Mutating a minibinder against a Uma2 family endonuclease

The target is a Uma2 family endonuclease from Myxococcia, or possibly one domain of it.

Target sequence: MSAAEKLKTTYAEYLALELSSGVRHEFVDGFAYAMAGGEPEHARLALSIGAELRSLVRGSPCRVFSSDLKVRVPASGNAYYADVTVVCGPLARHPEDPLTVTNPTMLVEVLSPSTELFDRGEKFADYRLFASLQHYVMVTVGRRRIEHYRRNPDGTWTLTVVTAGEAIALPEFGGGLAVDDVYEGDDAVD

Starting binder sequence: MSEEYEKMMEEAEEEVDYNLEGDEAAEQFFEKFRKKLKELYGDKAVKGPNSVVMDEEIAELYVKYQKKVSKKLKKVKKKKKKKKK

In silico complex, binder last:
């Protein structure tokens, strides 16, 4: 999708477009981008890691949300539908768009070839502006690889890359995410 | 500081074997960069196996080089596809 074929909108115009079209859109730097349907493996992995996270945070003040939750970065004004969102504690709602949350604790993107460069680059840069964000997780489609950025107390980030047989450690949630559990079923023949 | 990191990332990218099967070449960049960081700065630049500590500027540079590796890998895969025909 080319930004050159679109006109900049206000956030209010973007909301009206999203509502009237019935199609979710991300809002980036004044442009609305329609969300496209993904490949089956993208959908399967998004559900899988969401379920693993839901199990992991059971009994804590954290809630796990599907790709239907919109998050908005207060500092940039941009709005996104991450594949999975985790919010710990009460939701902070955006006053202009009360269905939109501004305080995610963790964001997860399942990388597809069409979105990979944006998800790694500009989107992550924008996500780092969330004061609440402690984790950004990228799940690769097509091979067992998860990249995990953890925010450190001094404002730096620790990137950890894990593959088959390994796990992301999440001791604050009392466990971790095993790569093999997230990807289970990826060798099925269609 | 960022110049030193960029040089290490450039060296790591140049050391990737883009002819390896599948995605093994794409994974080498992280490992080679991490090895160079650990050799130069020790444990404060890494927090354990498979990990690298990054400030904002270094994280942006790392993403720049991930994109470069990804684009180069795609070019190599296209050449292999044409030769097999």

All structures and binding outcomes here were predicted by a model, and none was measured experimentally.

Step 1 put serine in place of the binder's Asp23 and lysine in place of Met54. The variant was far less likely to bind, by the model. Asp23 had formed a salt bridge with target Arg143, while Met54, in the binder's strand, had made a backbone hydrogen bond to target Trp157 and rested against Leu159. The variant could not be placed reliably on the target. A charge beside that leucine may have been costly, but the two mutations were not separated.

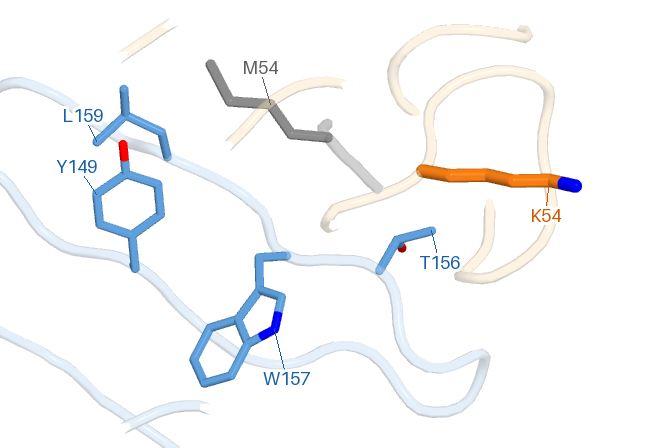
Lysine in place of Met54, overlaid on the earlier pose near target Tyr149, Trp157 and Leu159, with the old side chain gray, the new one orange and target residues blue. These views use one predicted model apiece and draw its polar contacts as dashes; the text follows the consensus of the predictions, so the two can differ.

Step 2 tried tyrosine in place of Asn50, and predicted binding was much weaker than for the starting design, still the incumbent. Tyrosine kept asparagine's hydrogen bonds to the target's Val161 backbone and Glu166, and also leaned against Glu166. Elsewhere, binder Asp23 lost its packing with target Arg143. These small shifts do not explain so large a drop.

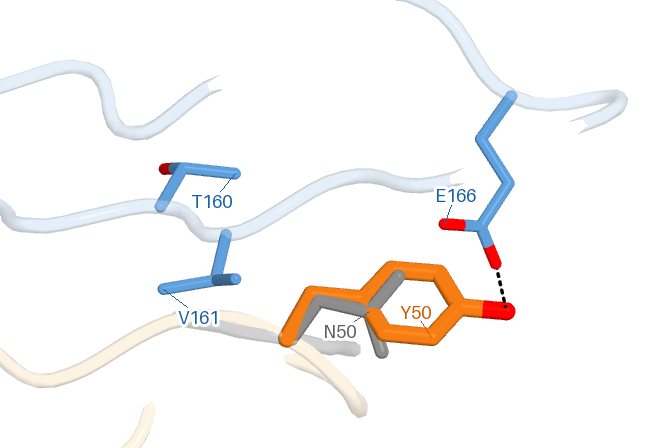
Tyrosine in place of Asn50, with target Thr160, Val161 and Glu166.

Step 3 combined asparagine in place of Asp23 with serine in place of Gln66. The pair was expected to hurt. Uncharged Asn23 still lay against target Arg143 but could not form the salt bridge. Ser66 touched target Leu117 and gave up glutamine's hydrogen bond to Glu147, probably for lack of reach. Either loss could have contributed.

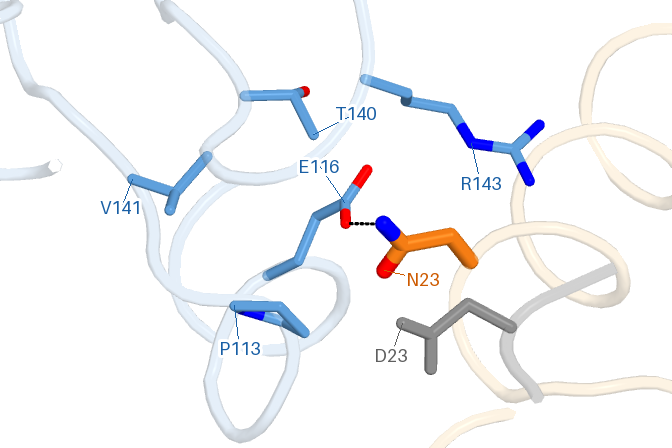
Asparagine in place of Asp23, with the old binder overlaid on the new pose near target Thr140 and Arg143.

Step 4 brought glutamine in place of Glu27 and isoleucine in place of Val52. This design was expected to be a stronger binder and became the incumbent. In the second helix, position 27 traded a salt bridge with target Arg143 for a hydrogen bond to Arg145. In the strand, Ile52 kept the backbone bond to target Leu159 and added side-chain contact with it, plausibly burying more nonpolar surface. Binder Glu56 also gained a hydrogen bond to target Trp157, and binder Lys71 reached target Leu117, while binder Asp23 lost its salt bridge. Neither mutation could be credited alone.

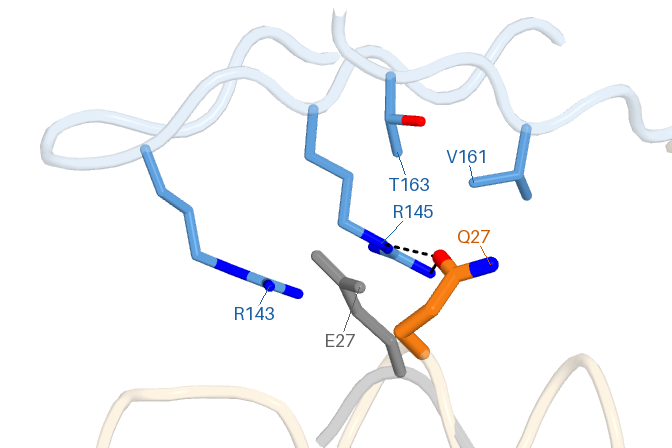
Glutamine in place of Glu27, with target Arg143 and Arg145.

Step 5, with arginine in place of Gln66 in the third helix, scored below the new incumbent. Glutamine had lain against target Arg120 and hydrogen-bonded to Glu147. Arginine lost that bond and formed a salt bridge with target Glu116, but brought its positive charge close to Arg120 and Arg145. Repulsion and the lost bond may have outweighed the new attraction.

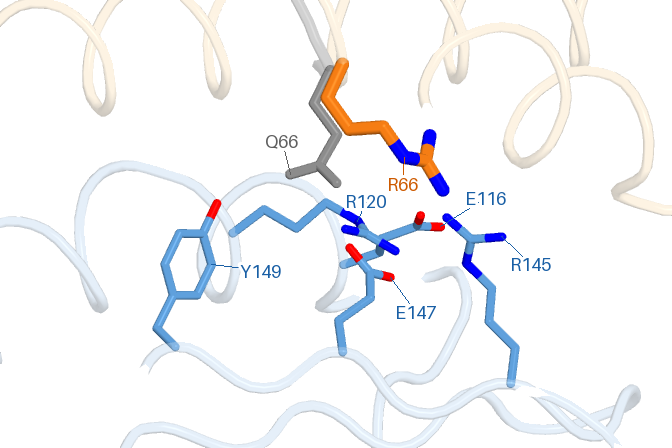
Arginine in place of Gln66, among target Glu116, Arg120, Arg145 and Glu147.

Step 6 set isoleucine in place of Met54 and leucine in place of Glu60. Predicted binding was weaker. Ile54 kept the backbone bond to target Trp157, but its side chain met Tyr149 instead of Leu159. Leu60 only grazed target Ala125 and Arg128, with no charge to replace glutamate's salt bridge to that arginine. Both changes were plausible costs.

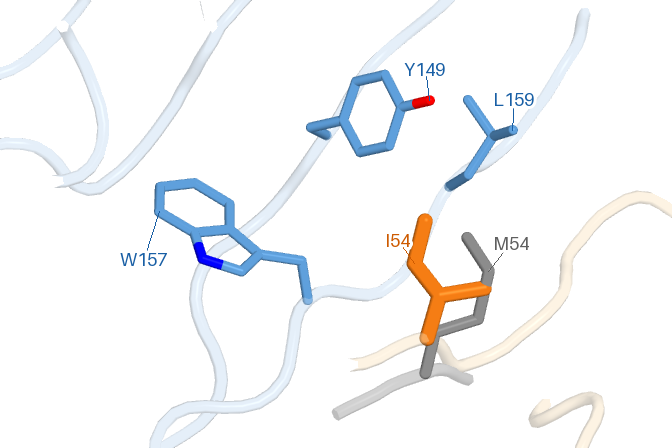
Isoleucine in place of Met54, with target Tyr149, Trp157 and Leu159.

Step 7 used glutamine in place of Ser51 and scored about level with the incumbent, which was retained. Glutamine preserved serine's hydrogen bond to target Thr160 and extended to Thr158, while binder Ile52 lost side-chain contact with target Leu159. Either polar side chain seemed to serve on this threonine-lined surface.

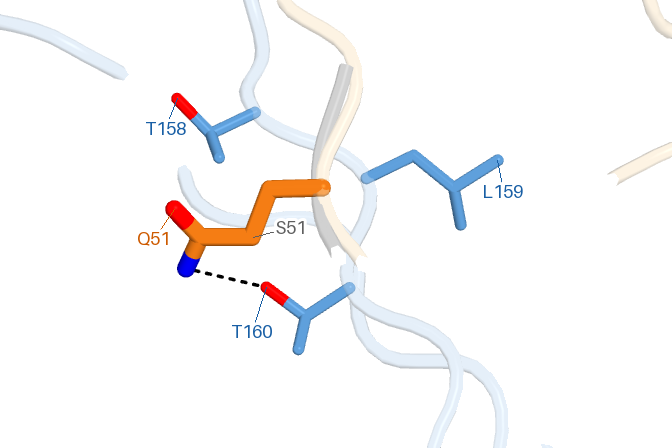
Glutamine in place of Ser51, with target Thr158, Leu159 and Thr160.

In step 8, isoleucine in place of Ala26 left predicted binding essentially unchanged and was not kept. Alanine had brushed target Arg145, and isoleucine merely brushed Arg120 as well. The added bulk apparently found no nonpolar pocket to fill.

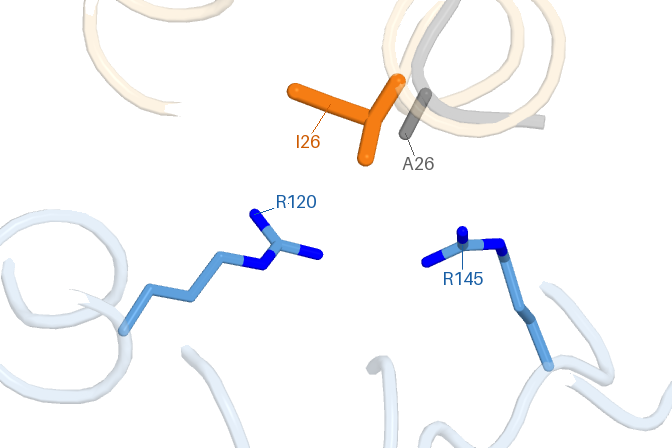
Isoleucine in place of Ala26, near target Arg120 and Arg145.

Step 9 placed histidine in place of Ile52, and the model rated binding far less likely. Isoleucine had met target Leu159 through both backbone and side chain, whereas the histidine variant had no dependable bound arrangement. Valine and isoleucine are both nonpolar and beta-branched, which suits a strand, so a polar ring may have disturbed both the strand pairing and its packing.

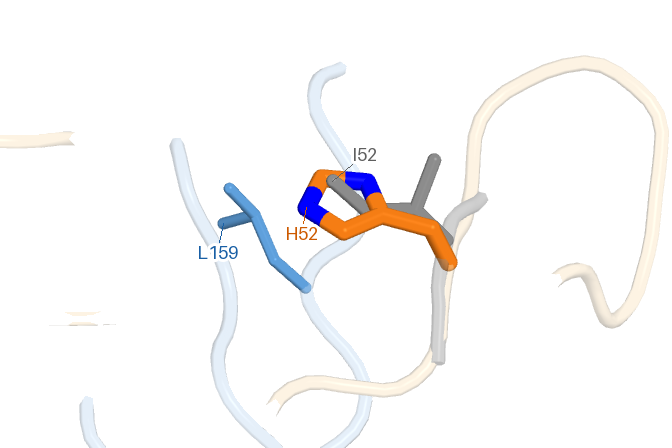
Histidine in place of Ile52, beside target Leu159.

Step 10, asparagine in place of Asp55, was expected neither to help nor to hurt, and the incumbent stood. Both side chains made only glancing contact with target Thr156, suggesting that the charge on this loop residue mattered little.

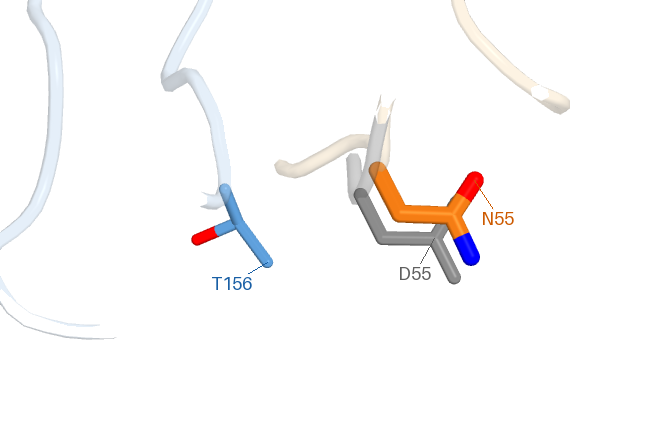
Asparagine in place of Asp55, near target Thr156.

Step 11 paired aspartate in place of Phe30 with phenylalanine in place of Lys71. The result was expected to be a much weaker binder. Phe30 had covered target Leu159 and Val161, and Asp30 exchanged this for a salt bridge with Arg145. Phe71 found no lasting partner, whereas lysine had touched target Leu117. Binder Gln27 and Ile52 also lost side-chain contacts. Uncovering the nonpolar patch was a likely cost, though it was not tested alone.

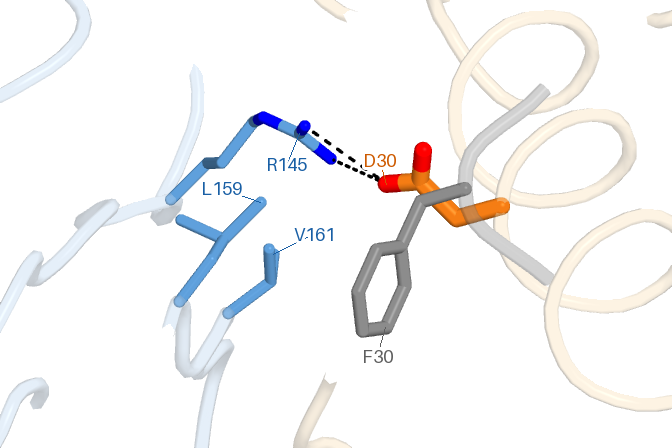
Aspartate in place of Phe30, with target Arg145, Leu159 and Val161.

Step 12 introduced leucine in place of Ala59. It scored above the incumbent and took over, carrying Gln27 and Ile52 with it. Alanine, in the third helix, had made no consistent contact. Leucine nestled among target Phe124, Arg128, Tyr149 and Trp157, probably filling a largely aromatic hollow that a methyl group was too short to reach. Binder Glu24 also gained a salt bridge with target Arg143.

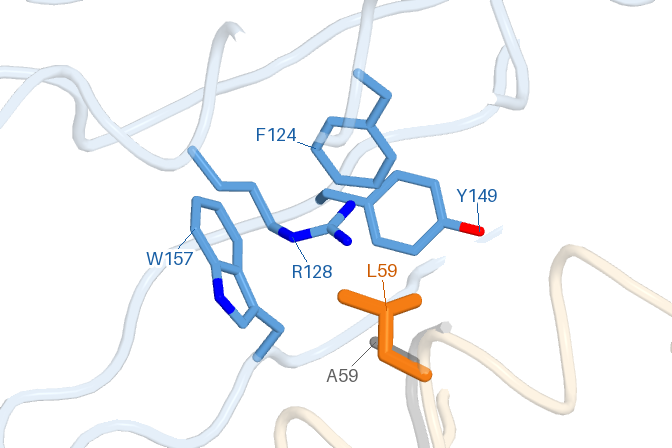
Leucine in place of Ala59, among target Phe124, Arg128, Tyr149 and Trp157.

Step 13 tested valine in place of Asp23. Predicted binding hardly moved, and aspartate stayed. By then Asp23 only skimmed target Thr140 and Arg143, and valine sat more snugly against both. The charge at this loop position seemed dispensable in this background, perhaps because binder Glu24 now supplied the salt bridge.

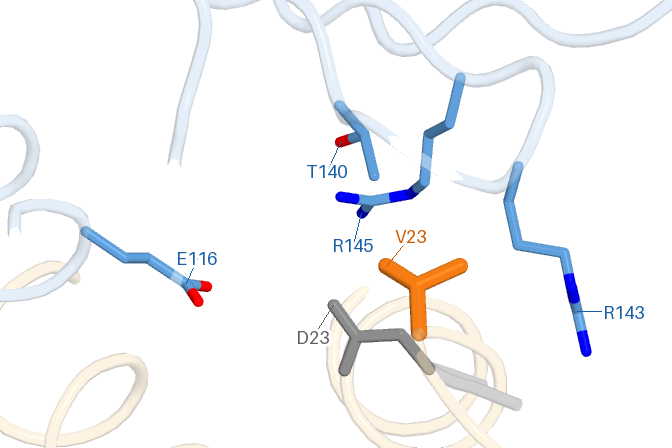
Valine in place of Asp23, near target Thr140 and Arg143.

Step 14 put leucine in place of Lys38 and, again, glutamine in place of Ser51. The variant scored about the same as the incumbent and was set aside. Position 38 had no regular contact with the target in either form. Gln51 once more kept the hydrogen bond to target Thr160 and reached Thr158, with no evident benefit.

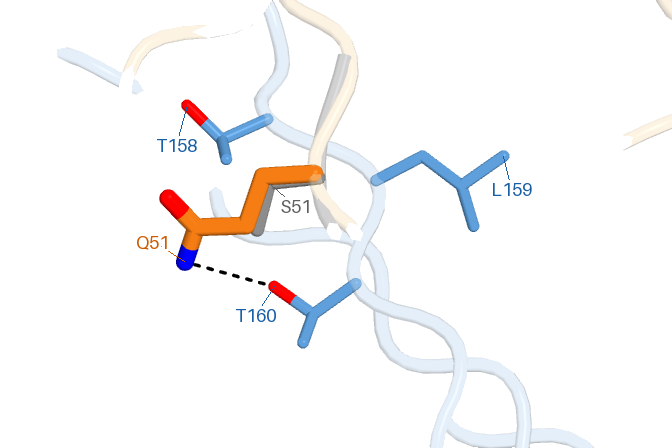
Glutamine in place of Ser51, alongside target Thr158, Leu159 and Thr160.

Step 15, aspartate in place of Glu21, made no appreciable difference to predicted binding and was not adopted. Neither acid engaged the target from this loop, so shortening the side chain had little to affect.

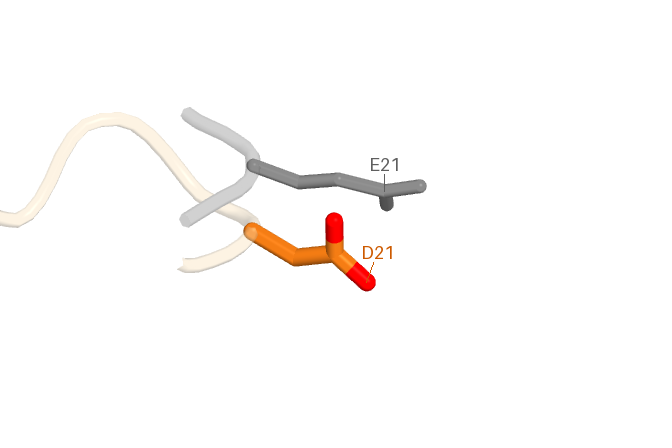
Aspartate in place of Glu21, with no target residue near enough to be drawn.

Step 16 joined valine in place of Phe30 with alanine in place of Asn50. Together they were expected to hurt badly. Val30 lost phenylalanine's hold on target Leu159 and only brushed Val161 and Arg145. Ala50 lost asparagine's hydrogen bonds to target Glu166 and the Val161 backbone. The links from binder Glu24 to target Arg143 and from binder Ser51 to target Thr160 also disappeared. This suggested a broader loosening, which could not be assigned to either mutation.

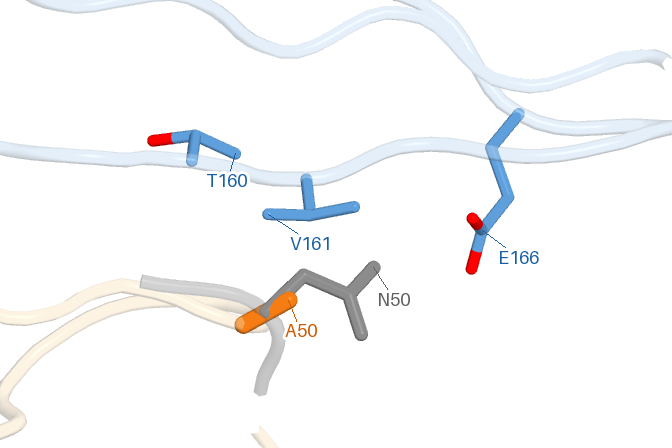
Alanine in place of Asn50, with target Thr160, Val161 and Glu166.

Step 17 had aspartate in place of Glu21 and proline in place of Gly22. The model judged the variant about as likely to bind as the incumbent, which remained. Neither position held on to the target before or after, and the loop appeared to tolerate proline's stiffer backbone.

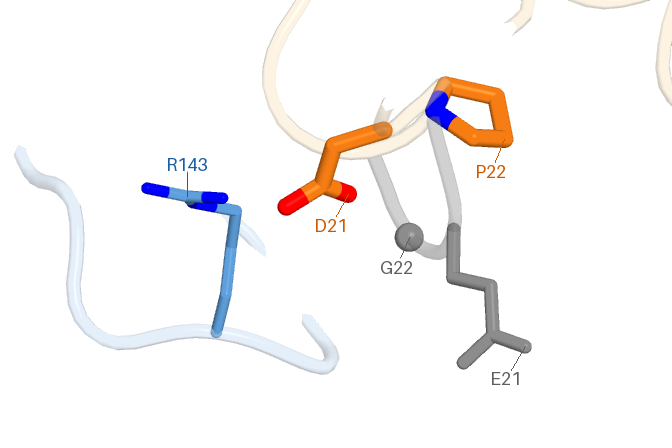
Aspartate in place of Glu21 and proline in place of Gly22, near target Arg143.

Step 18 combined isoleucine in place of Met54 with phenylalanine in place of Asp55. It scored below the incumbent. Phe55 settled against target Thr156, which aspartate had only grazed. Ile54 kept the backbone bond to target Trp157 but again lost Leu159. That recurring loss suggested that methionine's longer, flexible chain fitted better, although position 54 was never changed alone.

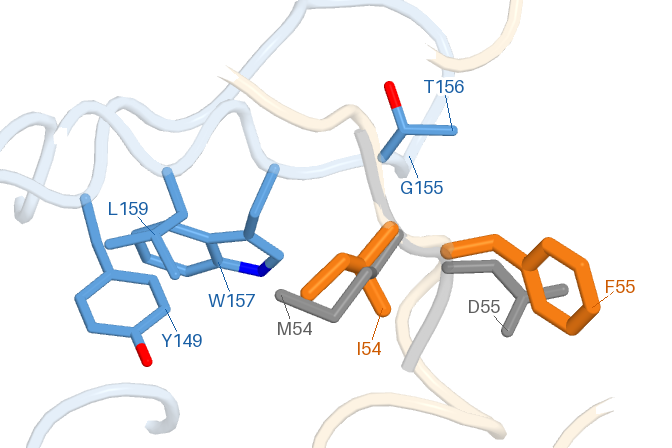
Isoleucine in place of Met54 and phenylalanine in place of Asp55, with target Thr156, Trp157 and Leu159.

The best design overall came from step 12. It carried glutamine in place of Glu27, isoleucine in place of Val52 and leucine in place of Ala59. Its predicted binding was far stronger than the starting design's, and its interface was modelled with confidence.

Final binder sequence: MSEEYEKMMEEAEEEVDYNLEGDEAAQQFFEKFRKKLKELYGDKAVKGPNSIVMDEEILELYVKYQKKVSKKLKKVKKKKKKKKK

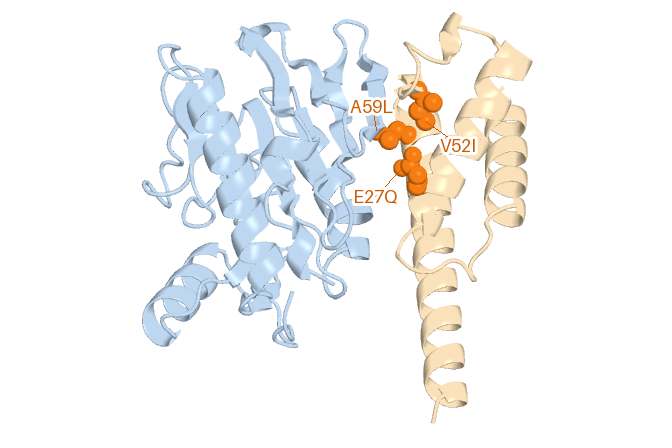
The whole final complex, with the target pale blue, the binder pale orange and the side chains that differ from the start as orange spheres.

For this target, the predictions favored a binder strand whose backbone paired with the target at Trp157, Leu159 and Val161, through binder positions 54, 52 and 50. Around it they favored nonpolar cover: binder Phe30, Met54 and Tyr62 over target Leu159, a beta-branched residue such as isoleucine at 52, and leucine at 59 in the hollow formed by target Phe124, Arg128, Tyr149 and Trp157.

The polar positions in the favored design matched their neighbours. Binder Asn50 bonded to target Glu166, and serine or glutamine at 51 to target Thr160. Acids at 56 and 60 faced target Arg128, and one at 24 faced Arg143. Neutral glutamines suited the arginine-rich surface, with binder Gln27 bonding to target Arg145 and binder Gln66 to target Arg120 and Glu147. Binder Lys67 and Lys71 lay against target Leu117.

The predictions argued against tyrosine at 50, histidine at 52 and arginine at 66. With less certainty, because the mutations came in pairs, they also disfavored shrinking or charging Phe30, replacing Met54, shortening Asn50 or Gln66, and removing the acid at 60. The changes tried at binder positions 21, 22, 26 and 38, where target contact was faint or absent, offered no predicted gain.